Interviewer: How does an antibody grip a surface where hydrophobic helix faces lie among charged side chains? That is the problem posed by this site on the pentatricopeptide repeat-containing protein At5g66520 from lamiids.

The target sequence is MSHRCIITWNTMISGLAVNGLCDNFIKLFDNMCYEHLIKPNDVIFIAILSACAHGGLVEEGKIIFNRMVNEFGIEPRIEHYGCVVDILGRDGLLDKAIRFVGAMRLEPNAVIWATLLSVCRIYKNGICC

The starting Fv, with heavy chain (HC) and light chain (LC), is VH: EVKLVESEGGLVQPGSSMKFSCTASGFTISYYQIAWVRQVPGKGLEWVANIRGYRGKTDYLDSLKSRFIISRDNAKNILYLQMSSLKSEDTATYYCARRDYFDYFLYWGQGTTLTVSS VL: DIVMTQSQKFMSTSVGDRVSVTCKASQNLNNYVAWYQQKPGQSPKALIYSDSSRYSGVPDRFTGSGSGTDFTLTINNVQSEDLAYFCQQVYGGPYTFGGGTKLEIK

Predicted structure:
């Protein structure tokens, strides 16, 4: 029952994110959680964090990640970590991206390291971290 | 409910050793950065040490790293602070604190007092 | 080390007032600043992170603002307890704290 409702909400939030409607998808997410009392899952947080990265919403992404862990008790997956590295890197926060990777509860995989290197190349142009 | 409870404090003589523990409940200690912070009378709050990540990487205040050791027992969900060669300036209330993934200090224990006096 | 300066050690105020506690950093911190409340004999309570984000359960009468080197915690509707407020930088170790500002309530 709630799985089908979550899929519908995930689709709407992802659709707003793809179209760059960042303020709208955050409000929609809060509406889902507090008005409709639907618990978010790990997949919807991947969508929201990806939207924050696309929109350059660094503080919103950090808040959403903290809420995923602290408010909803969802353990981060590699995909969530990758989104946050991308968020921090897109805003030029390379040092914080490196520190974030060092704080992961899981060993970083090749995808995490590739994301970090991509950020280094884009932002610092030839300086490897 | 996130909860952090420090072990009982004490009065010790200079040169002694002391070990504090911090029992965590409501979360898995190895999933977060956990720190010790002390409140020194007249100097305020001072970060002491931090442990983080899957490997348990540690960081210390430079002036303390030769005498203080942070560690954790993931199976028991307990954080430790081993203090050696204690000096009167180590007199403080010691807090354990859970940090988030962006280095902010989120939840604090109730604190435990160490008094080092001759 | 990054120095966090709270120039006012004490501020006199009354219950219900609006007060602003200031904190100045020795270098640009972006928004890597937190604020804490501490009652006498108790542990710090986290109020604000990322300069202006409230922790869960913190009343909206606490507002963080500022950027770079100058940060402000605004407290509306001051309560009847003796409370201290501390800023902290988490830009980099050793994660230094301000000296604190104590509200003296009349």
């Amino acid at each position: 029952m709630s799985h089908r409702c979550i899929i519908t909400w995930n689709t709407m939030i992802s659709g707003l994110a793809v179209n760059g409607l960042c303020d709208n998808f955050i409000k929609l997410f809060d509406n889902m959680c507090y008005e409709h009392l639907i618990k978010p899952n790990d997949v919807i947080f991947i969508a929201i964090l990806s939207a924050c990265a696309h929109g350059g919403l660094v503080e919103e992404g950090k808040i959403i990640f903290n809420r995923m862990v602290n408010e909803f008790g969802i353990e981060p997956r590699i995909e969530h970590y990758g989104c946050v590295v991308d968020i921090l890197g897109r805003d030029g926060l390379l040092d914080k991206a490196i520190r974030f990777v060092g704080a992961m509860r899981l060993e970083p995989n090749a995808v995490i390291w590739a994301t970090l290197l991509s950020v280094c190349r884009i932002y610092k142009n030839g300086i490897c971290c | 409910e996130v909860k952090l409870v420090e072990s009982e404090g004490g009065l010790v003589q200079p040169g002694s050793s002391m070990k504090f523990s911090c029992t965590a409940s409501g979360f898995t200690i190895s999933y977060y950065q956990i720190a010790w912070v002390r409140q020194v009378p007249g100097k305020g709050l001072e970060w002491v040490a931090n442990i983080r990540g899957y490997r348990g990487k540690t960081d210390y205040l430079d002036s303390l790293k030769s005498r203080f050791i942070i560690s954790r027992d993931n199976a028991k969900n307990i954080l430790y602070l081993q203090m050696s060669s204690l000096k009167s300036e180590d007199t403080a209330t010691y807090y354990c604190a859970r940090r988030d993934y962006f280095d902010y200090f989120l939840y604090w224990g109730q604190g435990t007092t160490l008094t080092v006096s001759s | 080390d990054i120095v966090m300066t709270q120039s006012q050690k004490f501020m006199s105020t009354s219950v219900g007032d609006r007060v602003s506690v200031t904190c100045k950093a020795s270098q640009n911190l972006n928004n890597y600043v937190a604020w804490y409340q501490q009652k006498p004999g108790q542990s710090p309570k986290a109020l604000i992170y990322s300069d202006s984000s409230r922790y869960s359960g913190v009343p909206d009468r606490f507002t963080g603002s500022g950027s770079g080197t100058d940060f402000t915690l605004t407290i509306n509707n001051v309560q009847s307890e003796d409370l201290a407020y501390f800023c902290q930088q988490v830009y980099g170790g050793p994660y230094t704290f301000g000296g604190g500002t104590k509200l003296e309530i009349k």

Designer: It has to cover the nonpolar patches while finding partners for the charges it buries. All structures and binding effects here are computed from modelled interfaces, not measured. Numbering is sequential along each chain.

Interviewer: The first trial is HC S to T at position 30. Is predicted binding tighter, looser or the same?

Designer: Looser. HC S30 grazes target R105, while threonine makes no lasting contact, and HC Y54 loses its packing against target L106, E107 and P108. The added methyl may disturb the neighbouring loop.

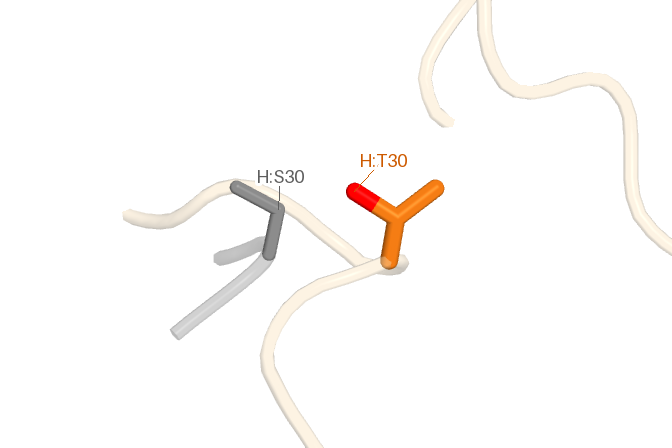
HC S to T at position 30, with the old side chain gray and the new one orange; target residues, blue in close-ups, are too distant to appear. These views use one predicted model apiece and draw its polar contacts as dashes; the description keeps to bonds found in a majority of the models.

Interviewer: Should HC G to A at position 53 be avoided?

Designer: Yes, predicted binding drops sharply. The glycine, in CDR-H2, lies lightly against target G102, A103 and M104. With alanine, no reliable binding mode emerges, suggesting little room for a methyl.

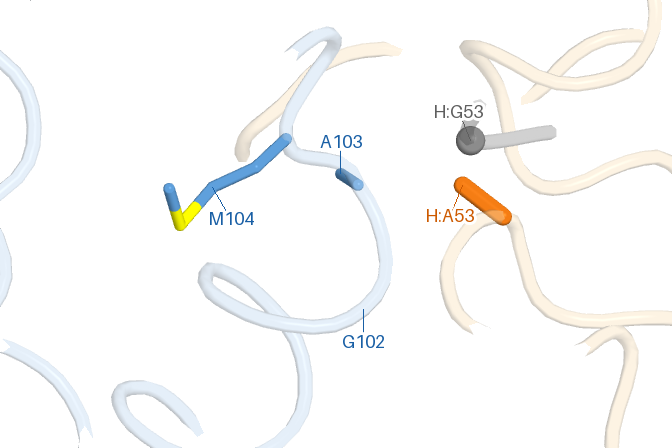
HC G to A at position 53, beside target G102, A103 and M104.

Interviewer: What is predicted for HC Y to S at position 31, Y to T at 54 and Y to M at 101 together?

Designer: Collapse. HC Y31 originally rests on target E75 and R105, HC Y54 covers L106 through P108, and HC Y101 nestles among F65, P76, Y81, F100 and A103. Without these rings the model cannot place the antibody dependably, though no single edit can be blamed.

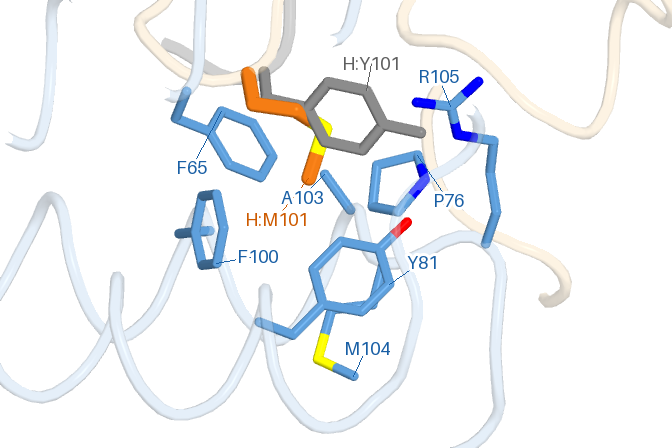
HC Y to M at position 101, among target F65, P76, Y81, F100 and A103.

Interviewer: What is the predicted verdict on HC Y to W at position 54, HC Y to F at 101 and LC Y to V at 32?

Designer: Much looser, with no trustworthy pose. Phenylalanine lacks the hydroxyl for HC Y101's hydrogen bond to target Y81, valine shortens the side chain lying against target K96, and tryptophan adds bulk beside the target loop. Any of these could matter.

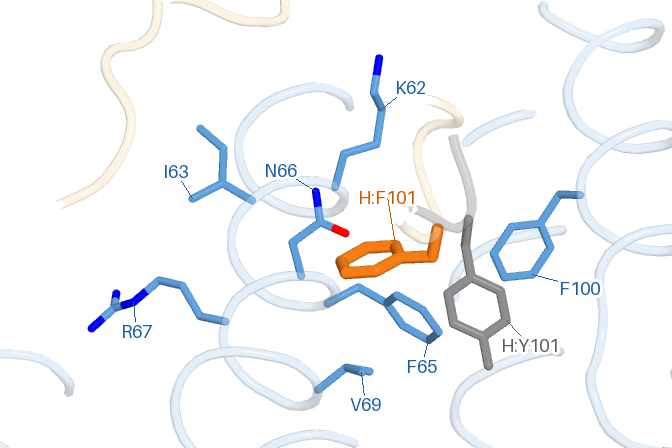
HC Y to F at position 101, laid onto the earlier pose near target F65, N66, V69 and F100.

Interviewer: Should we avoid combining HC Y to F at position 54, D to E at 100 and F to V at 102?

Designer: Yes, predicted binding falls steeply and the placement becomes uncertain. HC D100 hydrogen-bonds to target N66, and HC F102 sits against K62, F65, N66, V84 and F100. Valine might leave a cavity, or glutamate overreach, but the edits are not separated.

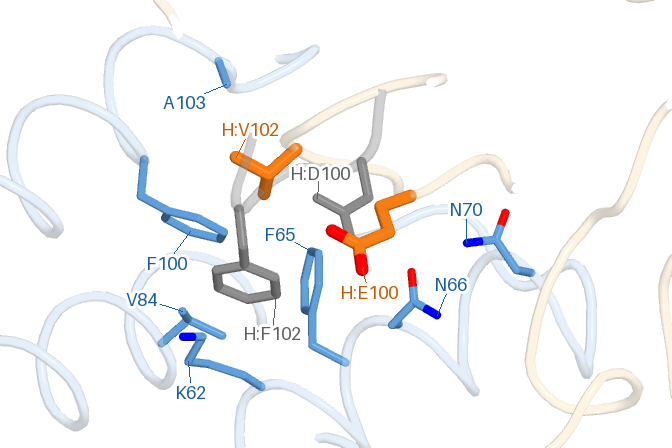
HC F to V at position 102 and D to E at 100, near target F65, N66, V84 and F100.

Interviewer: Give a verdict on the predicted effect of LC Y to E at position 91.

Designer: Decline. The tyrosine's backbone hydrogen-bonds to target K96, but glutamate keeps no stable contact. The pose shifts, and HC Y54 slips off target L106 and E107. A nearby lysine is apparently not enough to make an acid useful.

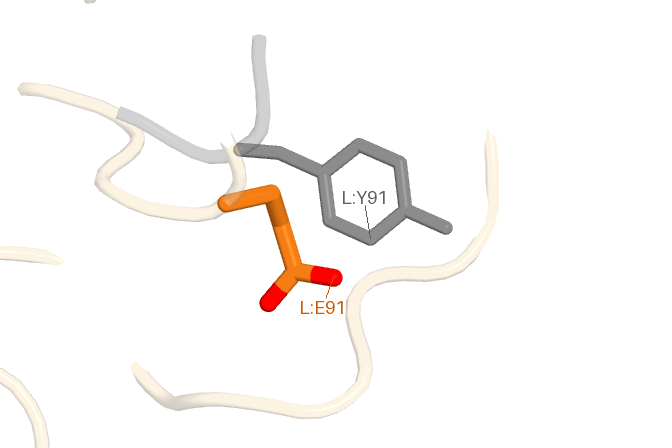
LC Y to E at position 91, with the old binder laid onto the new pose and no target residue close enough to draw.

Interviewer: HC G to S at position 53: tighter, looser or the same in the model?

Designer: Far looser. As with alanine, the light contact with target G102 through M104 gives way to an unresolved pose. Polarity does not help, so the site may need glycine's small size or backbone freedom.

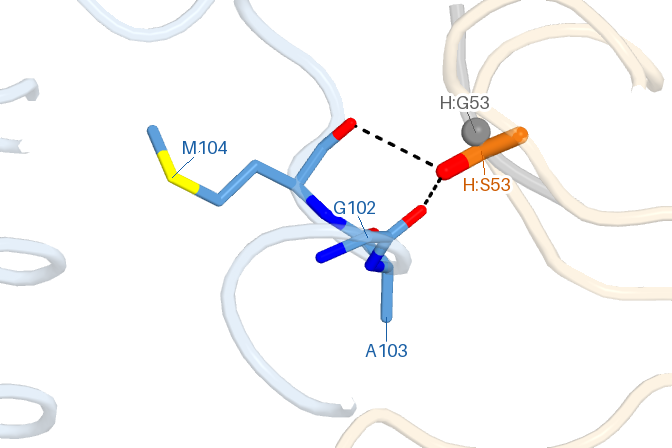
HC G to S at position 53, beside target G102, A103 and M104.

Interviewer: Is HC G to V at position 53, with HC F to W at 102 and LC V to A at 90, a combination to avoid?

Designer: Yes, predicted binding drops heavily, and no convincing complex forms. Tryptophan enlarges the ring against target F65 and F100, and alanine trims a residue whose backbone bonds to K96. Their effects are unclear, since replacing HC G53 may be damaging enough alone.

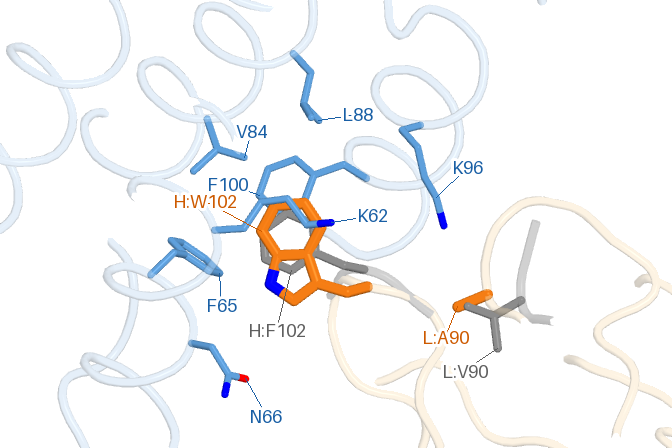
HC F to W at position 102 and LC V to A at 90, with target F65, V84, K96 and F100.

Interviewer: Sum up the prediction for HC R to Q at position 52, LC Y to G at 32 and LC Y to F at 95.

Designer: Decline. Glutamine removes a positive charge near target R99 and touches G102 instead of A103. However, glycine gives up the packing on target K96, and phenylalanine leans on R99 without tyrosine's hydrogen bond. Target K96 also loses its bonds to HC D103 and LC V90, and new contacts elsewhere seem not to compensate.

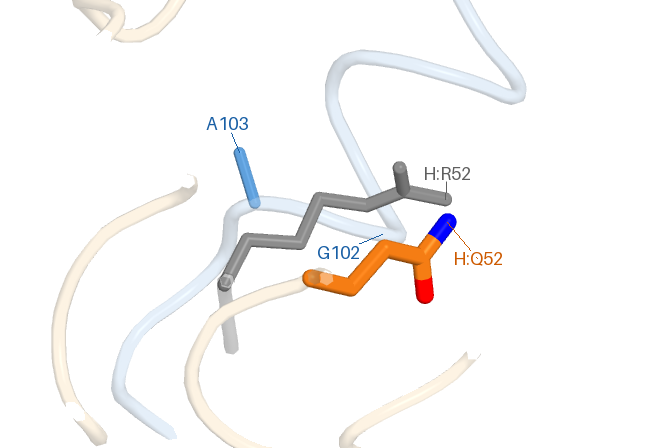
HC R to Q at position 52, near target G102 and A103.

Interviewer: What verdict does the model give LC V to S at position 90?

Designer: Tighter, so this becomes the running best. The backbone hydrogen bond to target K96 persists, HC R52 gains packing against target R99, and LC N31 loses its hydrogen bond to E59. These contacts do not clearly explain the gain.

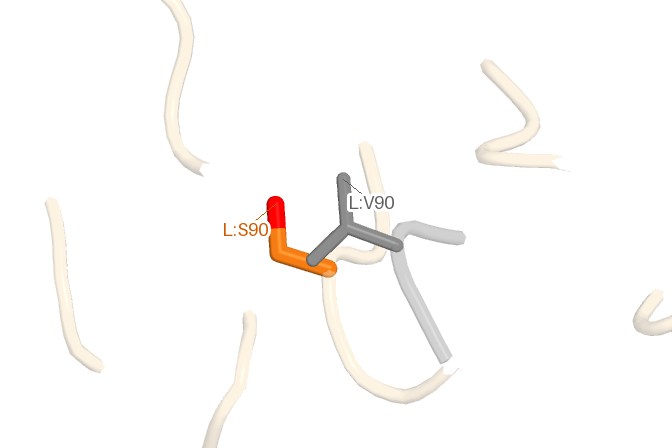
LC V to S at position 90, with no target residue close enough to draw.

Interviewer: On that background, should we avoid HC R to Y at position 52, LC N to G at 31 and LC S to A at 53?

Designer: No, they boost predicted binding and all carry into the running best. Tyrosine keeps arginine's packing on target G102 and A103 without putting a positive charge beside R99. Glycine sheds only a faint contact with E59, alanine settles against hydrophobic I63, and LC S56 now meets E71. Charge relief and nonpolar contact plausibly help, but the credit belongs to the set.

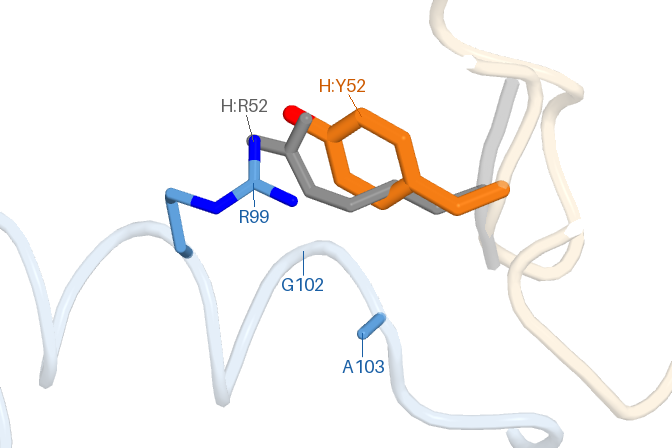
HC R to Y at position 52, near target R99, G102 and A103.

Interviewer: A verdict on the predicted effect of HC Y to R at position 54, HC D to E at 103 and LC Y to W at 32?

Designer: Negligible, so the running best stays. Arginine trades tyrosine's loop packing and backbone bond to target M104 for a salt bridge with E107, which HC R55 loses. Glutamate keeps the salt bridges to K96 and R99. Tryptophan adds contact with L88 but drops the hydrogen bonds LC Y32 now makes to K62 and D91. Gains and losses may cancel.

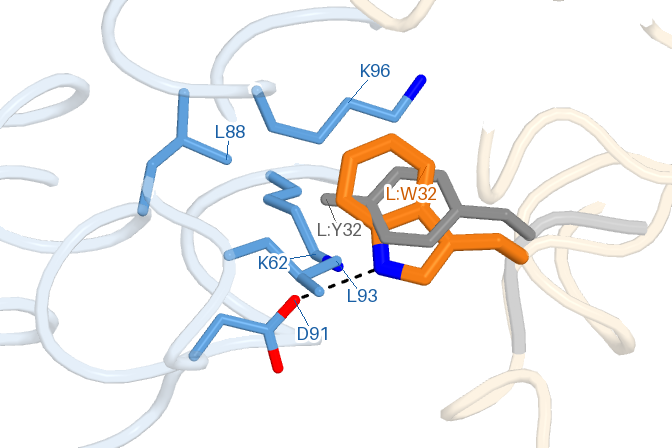
LC Y to W at position 32, among target K62, L88, D91, L93 and K96.

Interviewer: Tighter, looser or the same is predicted for HC Y to D at position 31, LC N to Y at 30 and LC Y to F at 32?

Designer: Much looser, with no settled pose. Aspartate replaces a ring with an acid near target E75, tyrosine may crowd L93 where asparagine rests, and phenylalanine cannot hydrogen-bond to K62 or D91. Which matters most is unknown.

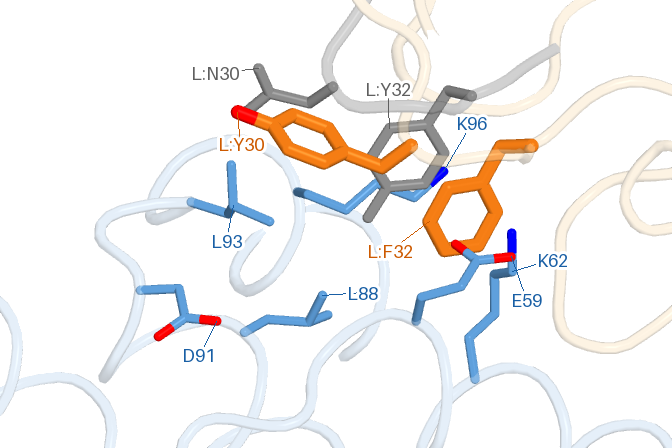
LC Y to F at position 32 and N to Y at 30, near target K62, D91, L93 and K96.

Interviewer: Should HC Y to N at position 31 be avoided?

Designer: Yes, predicted binding drops. Asparagine still touches target R105 but loses E75. HC Y54 also loses its hold on M104 and L106, and HC R55 its bridge to E107, suggesting that the ring helps seat the adjacent CDR-H2.

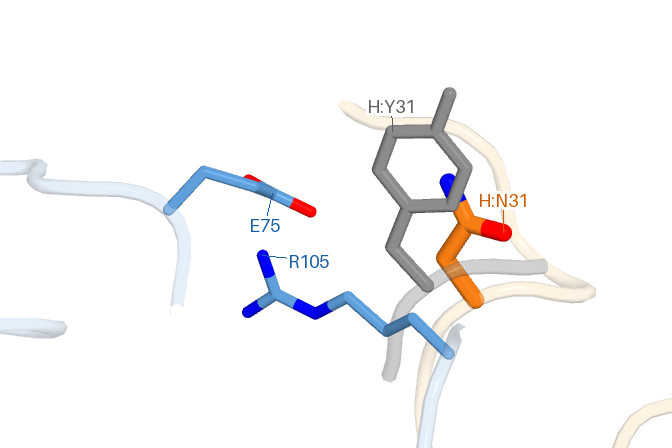
HC Y to N at position 31, beside target E75 and R105.

Interviewer: And a verdict on the modelled effect of LC Y to Q at position 32?

Designer: Decline. Tyrosine hydrogen-bonds to target K62 and D91 and lies against K62, L93 and K96. Glutamine only brushes those last residues, so polarity without a broad ring seems insufficient.

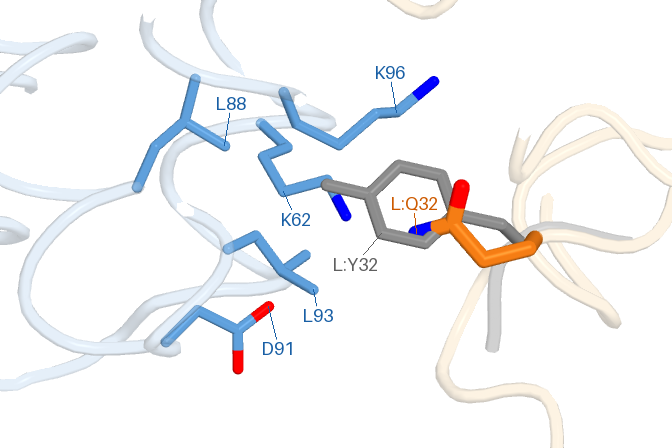
LC Y to Q at position 32, among target K62, D91, L93 and K96.

Interviewer: Which design is best overall?

Designer: The one with HC R to Y at position 52, plus LC N to G at 31, S to A at 53 and V to S at 90. It is predicted to bind far better than the start, with a confidently modelled interface.

Its sequence is VH: EVKLVESEGGLVQPGSSMKFSCTASGFTISYYQIAWVRQVPGKGLEWVANIYGYRGKTDYLDSLKSRFIISRDNAKNILYLQMSSLKSEDTATYYCARRDYFDYFLYWGQGTTLTVSS VL: DIVMTQSQKFMSTSVGDRVSVTCKASQNLNGYVAWYQQKPGQSPKALIYSDSARYSGVPDRFTGSGSGTDFTLTINNVQSEDLAYFCQQSYGGPYTFGGGTKLEIK

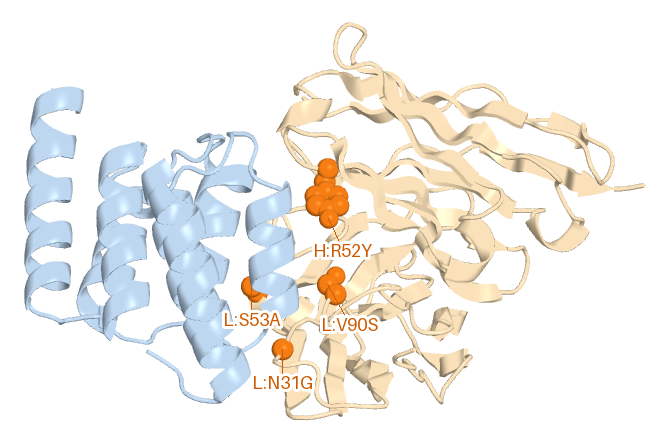
The final complex, with the target pale blue, the binder pale orange and side chains that differ from the start as orange spheres.

Interviewer: What does this target want from a binder?

Designer: The predictions favor an aromatic core, with HC Y101 and F102 on the patch around target F65 and F100, although neither is tested alone. On one flank, HC Y31 and Y54 cover target R105 through P108. On the other, LC Y32 supplies both a ring and hydrogen bonds, to target K62 and D91.

Around that core, the best model pairs HC D103 with target K96 and R99, HC D59 with R99, and HC R55 with E107. The predictions also favor serine at LC 90 and, as a set, tyrosine at HC 52, glycine at LC 31 and alanine at LC 53. They argue against replacing HC G53, putting threonine at HC 30 or glutamate at LC 91, and exchanging the rings of HC Y31 or LC Y32 for amides.